Substitutions in a minibinder against the chaperone TorD

The target is the molecular chaperone TorD from Neisseriales: MNELTAMPESEAAPGDQRAALYAWFATLYARELTAEQLQTWFDGGADPLFDGLAHAGFSAEVADMQGAIEALRSMPDAQLELAADYTTSFLLDLKSCALPYASCYLGESQTLFGPEEKAMRDKLERYGLGLDSNYPEAADHLAIQLELLSWLAMTGKTDDEQDMLVSLLRWVPAFSEKCQALNTHVKFYSALSRMLCRILQAESAVLAESGMQD

The starting binder is a 93-residue miniprotein: SKEELIELADELEGAPDEIEEAVEEVTDDDDLEEIDELLEEYQEIQPETVEAAEELGDDEDDRELRRAAYEAIRRQRRRLYRRLRRVDRDQLR

Folding the sequences together gives this model.
């Protein structure tokens, strides 16, 4: 039997579909889920998205997410336990958690507000975009980068989208590994980060192939 | 303990005022280093606060106190990052 390592089909998903997916991840890293949002997922509200992701080749990652959601359902206060995991995963210090900022993984200092944060502020300015005053985060926060990535995909700036995917992949794999190593009540953010990393890799590869066909 | 958590919460609430005052007086690299040192001290309180919250039991009062602790960490972090985002470290060099 010949072993066949199949590459994904070379055609990129439509830009609005990529944008919606990036925005979905951005929302989940931006802040904790509310009890109402979590209840919607317990009621099956995310099932169409998960079915689509499983069909697109991410069935293992979807299964891990669904397992984490089922574990949360069994807890007396699922929202509290997931909020604890958000705090311990993303809000503490470099020693204690997986801070979702590029500057924490790149460069010599690996600190908050490093050169990567300034580069993001400069990039937003070049596009005529600004930071939301109601979301006081450093500009290199993963959620902000995913929001910009969504905007690039939605507006058809495919070369810039590809460059940004390459930039994210310089650090998101390390972020994902650190997130997976944390001691949490459930493996929700661990599974989410592993799925994000795989999706970014797949989208980058597909867009690179499309650009080469010029 | 509840007593330990309450003491840590008080420290969390007070530390942003010290850092906010230092941020408003930044004029050179020495002032930036002082802010970085204060941030490191503040960041050591956060894991201790979580540890104290995780030691509480499962009754409703304990769960509400845990929730309040996680909200306090998020709230105070937002206060700090709003101020830090305004500091232009490059202008001081």
């Amino acid at each position: 039997m010949n072993e066949l390592t199949a590459m994904p089909e070379s055609e990129a998903a439509p830009g609005d579909q990529r944008a919606a997916l990036y925005a979905w991840f951005a929302t989940l890293y931006a802040r904790e889920l509310t009890a109402e949002q979590l209840q919607t997922w317990f009621d099956g509200g995310a099932d169409p998205l998960f079915d689509g992701l499983a069909h697109a080749g991410f069935s293992a990652e979807v299964a891990d997410m669904q397992g984490a959601i089922e574990a949360l359902r069994s807890m007396p206060d699922a929202q509290l336990e997931l909020a604890a995991d958000y705090t311990t995963s993303f809000l503490l210090d470099l020693k204690s958690c997986a801070l979702p900022y590029a500057s924490c993984y790149l460069g010599e200092s690996q600190t908050l507000f490093g050169p990567e944060e300034k580069a993001m502020r400069d990039k937003l300015e070049r596009y005529g975009l600004g930071l939301d005053s109601n979301y006081p985060e450093a500009a290199d926060h993963l959620a902000i980068q995913l929001e910009l990535l969504s905007w690039l995909a939605m507006t058809g700036k495919t070369d810039d989208e590809q460059d940004m995917l390459v930039s994210l992949l310089r650090w998101v794999p390390a972020f994902s590994e650190k997130c997976q190593a944390l001691n949490t009540h459930v493996k929700f953010y661990s599974a989410l980060s592993r799925m994000l990393c795989r999706i970014l890799q797949a989208e980058s590869a597909v867009l690179a192939e499309s650009g080469m066909q010029d | 303990s509840k007593e330990e958590l309450i003491e840590l919460a008080d420290e969390l609430e007070g530390a942003p005022d010290e850092i906010e005052e230092a941020v408003e007086e930044v004029t050179d690299d020495d002032d930036l280093e002082e802010i970085d040192e204060l941030l490191e001290e503040y960041q050591e309180i956060q894991p201790e606060t979580v540890e104290a919250a995780e030691e509480l039991g499962d009754d409703e009062d304990d769960r509400e106190l845990r929730r309040a602790a996680y909200e306090a960490i998020r709230r105070q972090r937002r206060r700090l990052y709003r101020r830090l985002r305004r500091v232009d470290r490059d202008q001081l060099r």

The site combines hydrophobic target residues (L80, L91, L92, F113, P136) with acidic ones (E32, D77, E81, E137). The binder initially meets it mainly through helix 3, with help from helix 2. All structures here are computed, and each effect on binding is inferred from the modelled interface rather than measured. Every mutant is built on and compared with the template, the best design so far.

Problem. Binder E11 and E18, in helix 1, make no lasting target contact. Do E11Q and E18D render the binder less effective?

Solution. No, it is predicted to be more effective, and this mutant becomes the template. Neither new residue makes a lasting contact, so contacts do not explain the gain.

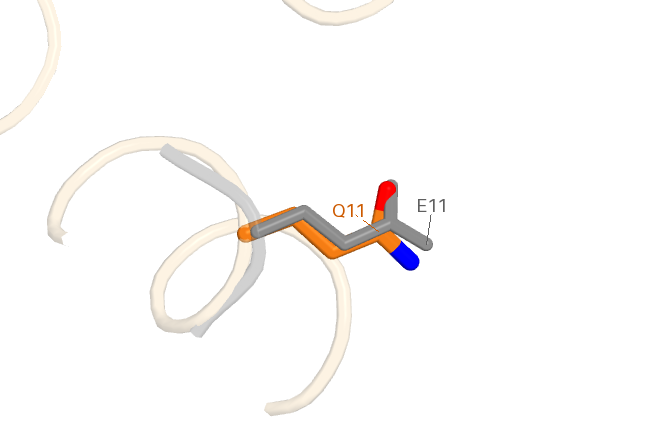
E11Q, with no target residue near enough to draw; close-ups show old side chains in gray, new ones in orange and target residues in blue. The close-ups each come from a single predicted structure, whose polar contacts are dashed; the text counts only contacts that most of the models share.

Problem. Binder R63, in helix 3, rests on target L80, while loop residue D88 has no steady partner. Do R63P and D88N favour binding or disfavour it?

Solution. They strongly disfavour it in the model. P63 only grazes target D77 and L80, while N88 meets F113 and hydrogen-bonds to E117. Proline lacks a backbone NH and may disturb the helix, though neither substitution is tested alone.

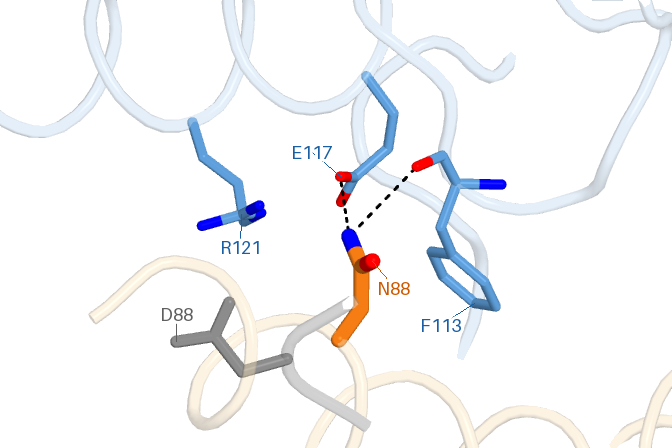
D88N beside target F113, E117 and R121.

Problem. Binder R85, late in helix 3, lies against target F113 and L131. Does R85S, together with D88N, bring about stronger binding?

Solution. No, predicted binding weakens. S85 hardly reaches target F113, N88 settles against it, and binder Y81 loses target E137. Lost packing may matter, but either substitution could be responsible.

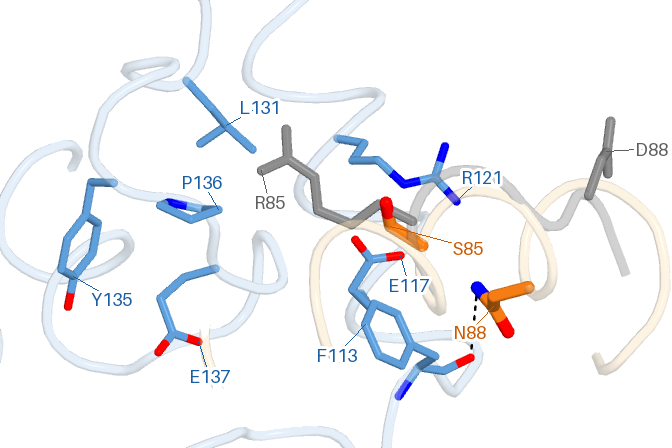
R85S and D88N near target F113, L131 and E137.

Problem. Binder E54, in helix 2, hydrogen-bonds to target H185, and R82, in helix 3, rests on target P136. Is binding stronger or weaker with E54L and R82Y?

Solution. Much weaker, by prediction, with no reliable placement on the target. Leucine cannot keep the hydrogen bond and tyrosine may fit poorly, but these are only inferences.

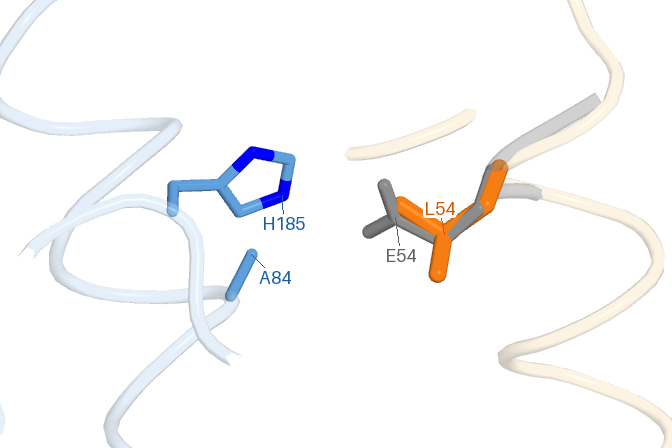
E54L laid onto the earlier pose, near target A84 and H185.

Problem. In helix 3, binder R66 touches target L80 and forms a salt bridge with E81. Binder R77 touches target L91, hydrogen-bonds to Y101 and pairs with E137. Are R66Y and R77L likely to make the binder stickier?

Solution. No, it is expected to be far less sticky, and no dependable pose emerges. Removing two positive charges that face target glutamates is a plausible cause.

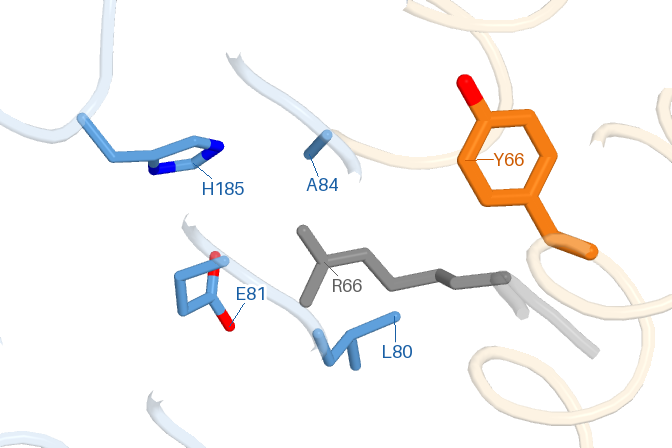
R66Y laid onto the earlier pose, near target L80 and E81.

Problem. Binder Y70, midway along helix 3, covers target L80, A84 and T87. Binder R78 touches target P136, and R85 touches F113 and L131. What's the verdict on Y70E, R78Y and R85E?

Solution. Very unfavourable in the prediction, which finds no convincing pose. Glutamate at 70 would put charge on a largely nonpolar patch, and the mutant is more negative overall against an acidic site. Both may contribute.

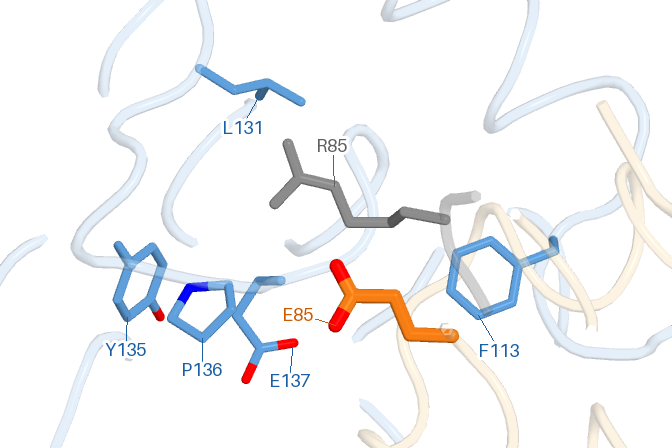
R85E laid onto the earlier pose, near target F113, L131 and E137.

Problem. Binder Q46, in helix 2, brushes target L91 and L92, while R63 and R78 rest on target L80 and P136. Do Q46D, R63V and R78K render the binder less effective?

Solution. Yes, far less effective in the model, and its position becomes uncertain. Aspartate beside leucines may be costly, and valine, like proline, lacks the reach and charge of R63.

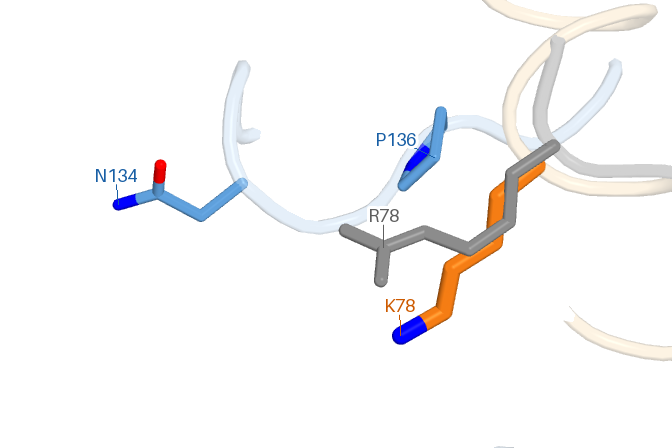
R78K near target N134 and P136.

Problem. Binder E7 (helix 1) and T49 (helix 2) have no steady partners, while R85 touches target F113 and L131. Do E7Q, T49V and R85S favour binding or disfavour it?

Solution. They greatly favour predicted binding, giving a new template. Q7 grazes target N183, S85 grazes R121, and V49 has no lasting contact. The pose shifts: in helix 1, binder E4 now hydrogen-bonds to target H185, and Q11 packs against T88 and bonds to its backbone. Helix 2 gives up target L92, D93 and H185.

Recruiting helix 1 probably explains the gain, though no single substitution can be credited. R85S also appeared in a weaker mutant, so its effect may depend on its company.

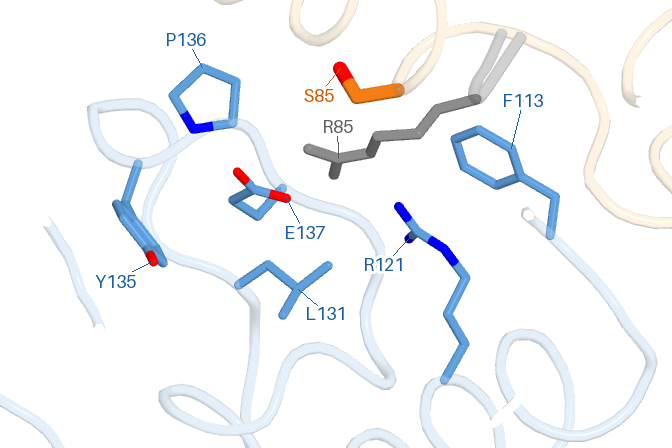
R85S near target F113, R121 and L131.

Problem. In helix 1, binder E4 hydrogen-bonds to target H185, and G14 skims target D93. Do E4Q and G14L bring about stronger binding than the template's?

Solution. No, computed binding weakens sharply. Neither new residue holds a contact, binder Q11 leaves target T88 and L92, and helix 2 returns to L92 and H185. The charge of E4 may help anchor helix 1, or leucine may not fit at 14.

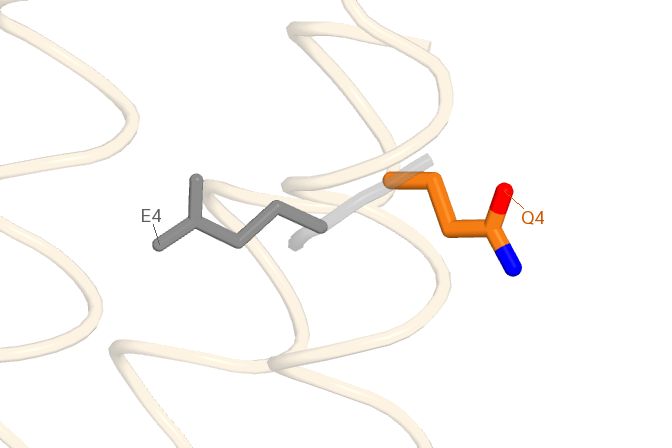
E4Q with the old binder laid onto the new pose, and no target residue near enough to draw.

Problem. In helix 3, binder R78 rests on target P136, and Y81 on target F113 and E137. Is binding stronger or weaker with R78Y and Y81L?

Solution. Weaker, the model predicts. Y78 touches target P136 and E137, and L81 keeps both of the tyrosine's partners. However, the pose shifts towards helix 2, and binder E4 and Q11 lose their hydrogen bonds, which may outweigh the local packing.

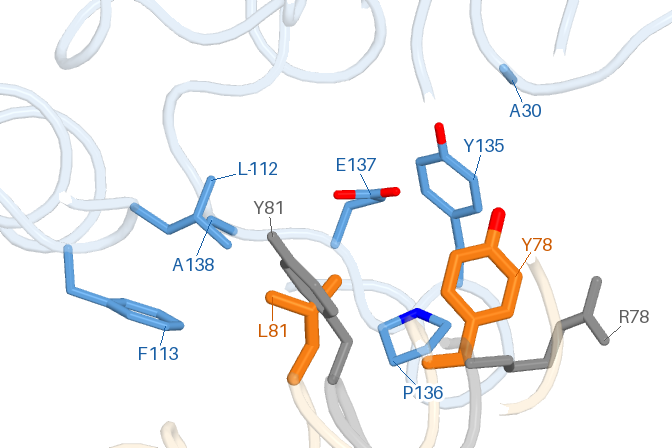
R78Y and Y81L near target F113, P136 and E137.

Problem. Binder R77 contacts target L91, including its backbone, as well as Y101 and E137. Binder R78 rests on target P136. Are R77K and R78A likely to make the binder stickier?

Solution. Yes, it is predicted to be stickier, and the mutant becomes the template. K77 loses the backbone bond but keeps the L91 packing, Y101 hydrogen bond and E137 salt bridge, while A78 scarcely reaches P136. Elsewhere three hydrogen bonds go, but binder L12, Y70 and I73 gain packing on target L92, L80 and T87 respectively. Smaller side chains may let the binder seat better while preserving the charge at 77.

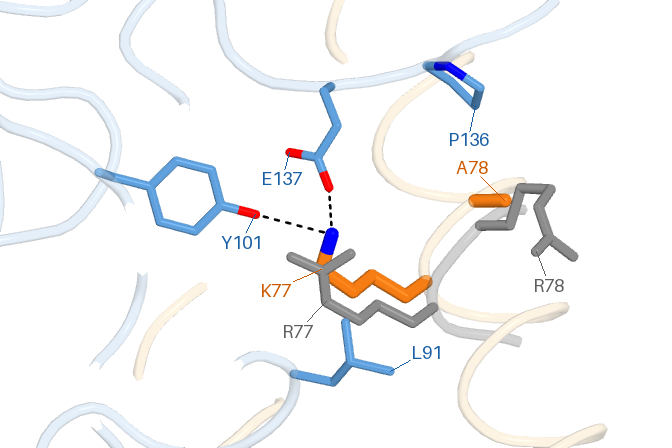
R77K and R78A near target L91, Y101, P136 and E137.

Problem. Binder A22, in helix 1, sits against target L112 and F113, and I73, in helix 3, against target T87, L91 and L92. What's the verdict on A22M and I73V?

Solution. Very unfavourable, with much weaker predicted binding. M22 keeps only target F113, and V73 only T87. Valine, one carbon shorter, seems unable to reach the leucines, and methionine may be too bulky.

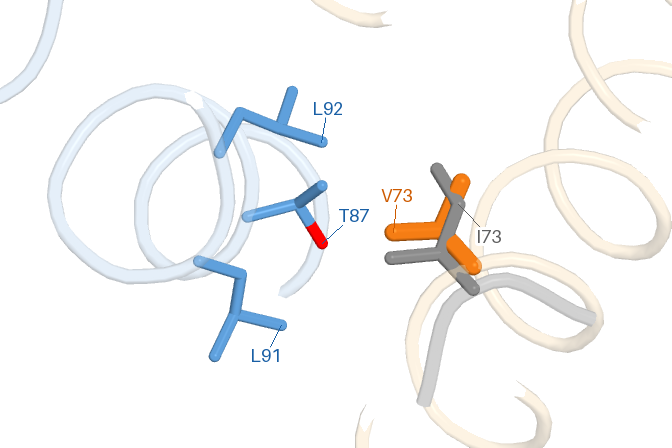
I73V near target T87, L91 and L92.

Problem. Binder E4 bonds to target H185 but lies near the like charge of target E81. Binder R74, in helix 3, pairs with target E32. Do E4Q and R74K render the binder less effective?

Solution. Yes, far less effective by prediction. K74 keeps the salt bridge, but Q4 loses target H185, binder Q11 lets go, and the pose shifts towards helix 2. This echoes the earlier E4Q mutant and suggests that anchoring matters more than relieving repulsion, although R74K may contribute.

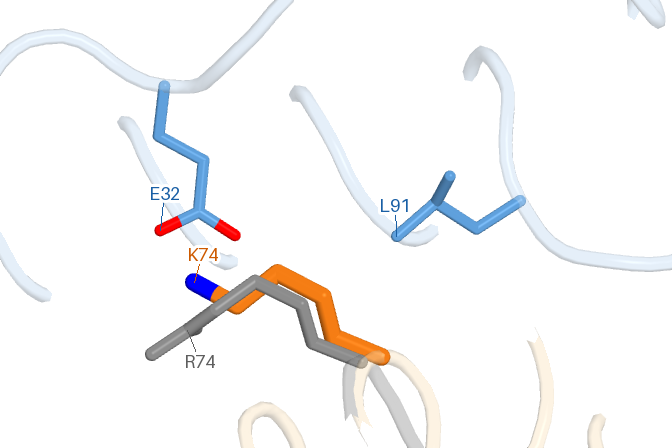
R74K near target E32 and L91.

Problem. Binder Y81 lies against target Y101, F113, P136 and E137. Does Y81I, combined with E4Q and R74K, favour binding or disfavour it?

Solution. The combination strongly disfavours modelled binding. I81 keeps only target F113 and E137, K74 still pairs with E32, and binder Q4 and Q11 again lose their hold. The other two substitutions already fared badly together, so the cost of losing the ring is unclear.

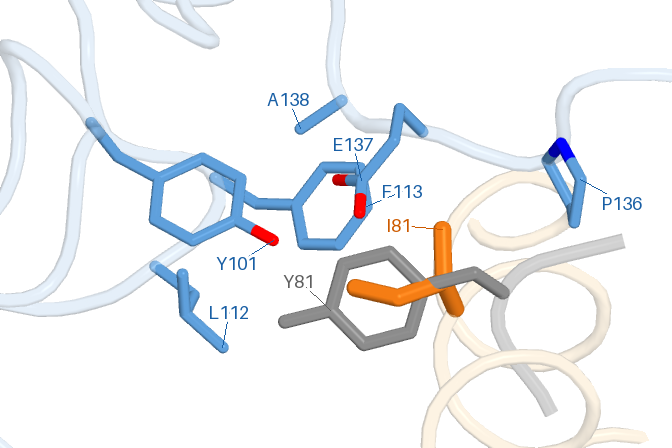
Y81I near target Y101, F113, P136 and E137.

Problem. Binder I73 touches target T87, L91 and L92, R74 pairs with target E32, and D88 has no steady partner. Do I73V, R74K and D88N bring about stronger binding?

Solution. No, computed binding is much weaker. V73 again loses both target leucines, although K74 keeps E32 and touches L91, and N88 meets F113. The pose shifts, and binder E4 and Q11 lose their hydrogen bonds. Since E4 is intact here, helix 1 may also depend on how helix 3 sits.

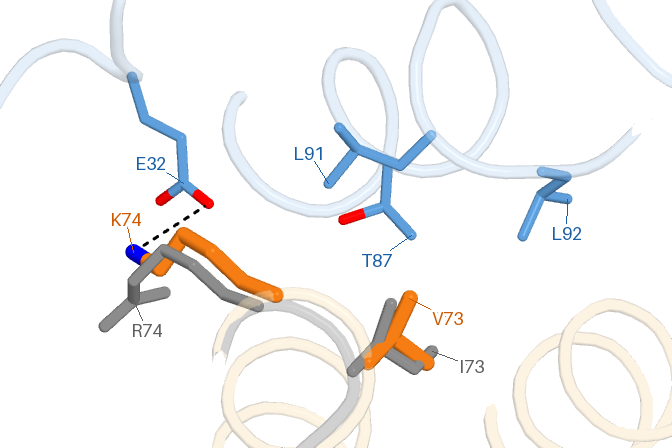
I73V and R74K near target E32, T87, L91 and L92.

The best design, predicted to bind far better than the start, carries E7Q, E11Q, E18D, T49V, R77K, R78A and R85S: SKEELIQLADQLEGAPDDIEEAVEEVTDDDDLEEIDELLEEYQEIQPEVVEAAEELGDDEDDRELRRAAYEAIRRQKARLYRRLSRVDRDQLR

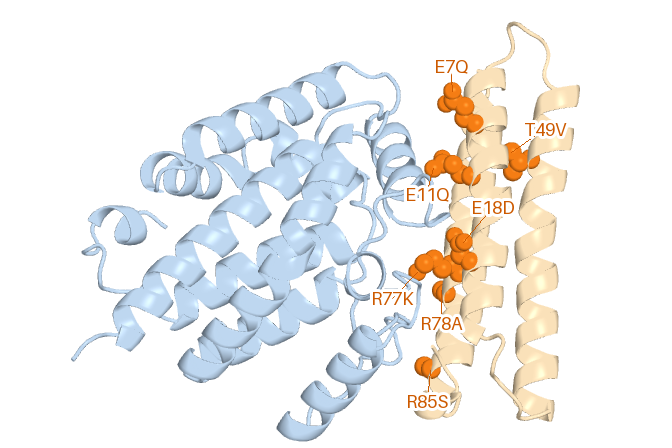
The final complex, with the target pale blue, the binder pale orange and substituted side chains as orange spheres.

The predictions favour a binder that engages TorD through helices 1 and 3, although every substitution was tested in combination. On helix 1, they favour glutamate at 4 for target H185, glutamine at 11 for target T88 and S96, and compact alanine at 22 against target L112 and F113.

On helix 3, binder Y70, I73 and Y81 supply broad nonpolar surfaces for target L80, L91, L92 and F113. Positive side chains at binder 66, 67, 74 and 77 meet target E81, D77, E32 and E137 respectively. Lysine serves at 77, and small residues are accommodated at 78 and 85.

The predictions argue against proline or valine at 63, neutralising E4, shortening I73, removing charges that face target acids, and placing acids against nonpolar patches. They also counsel caution with R74K and D88N, seen only in weaker mutants, and with any change that trades the helix 1 contacts for those of helix 2.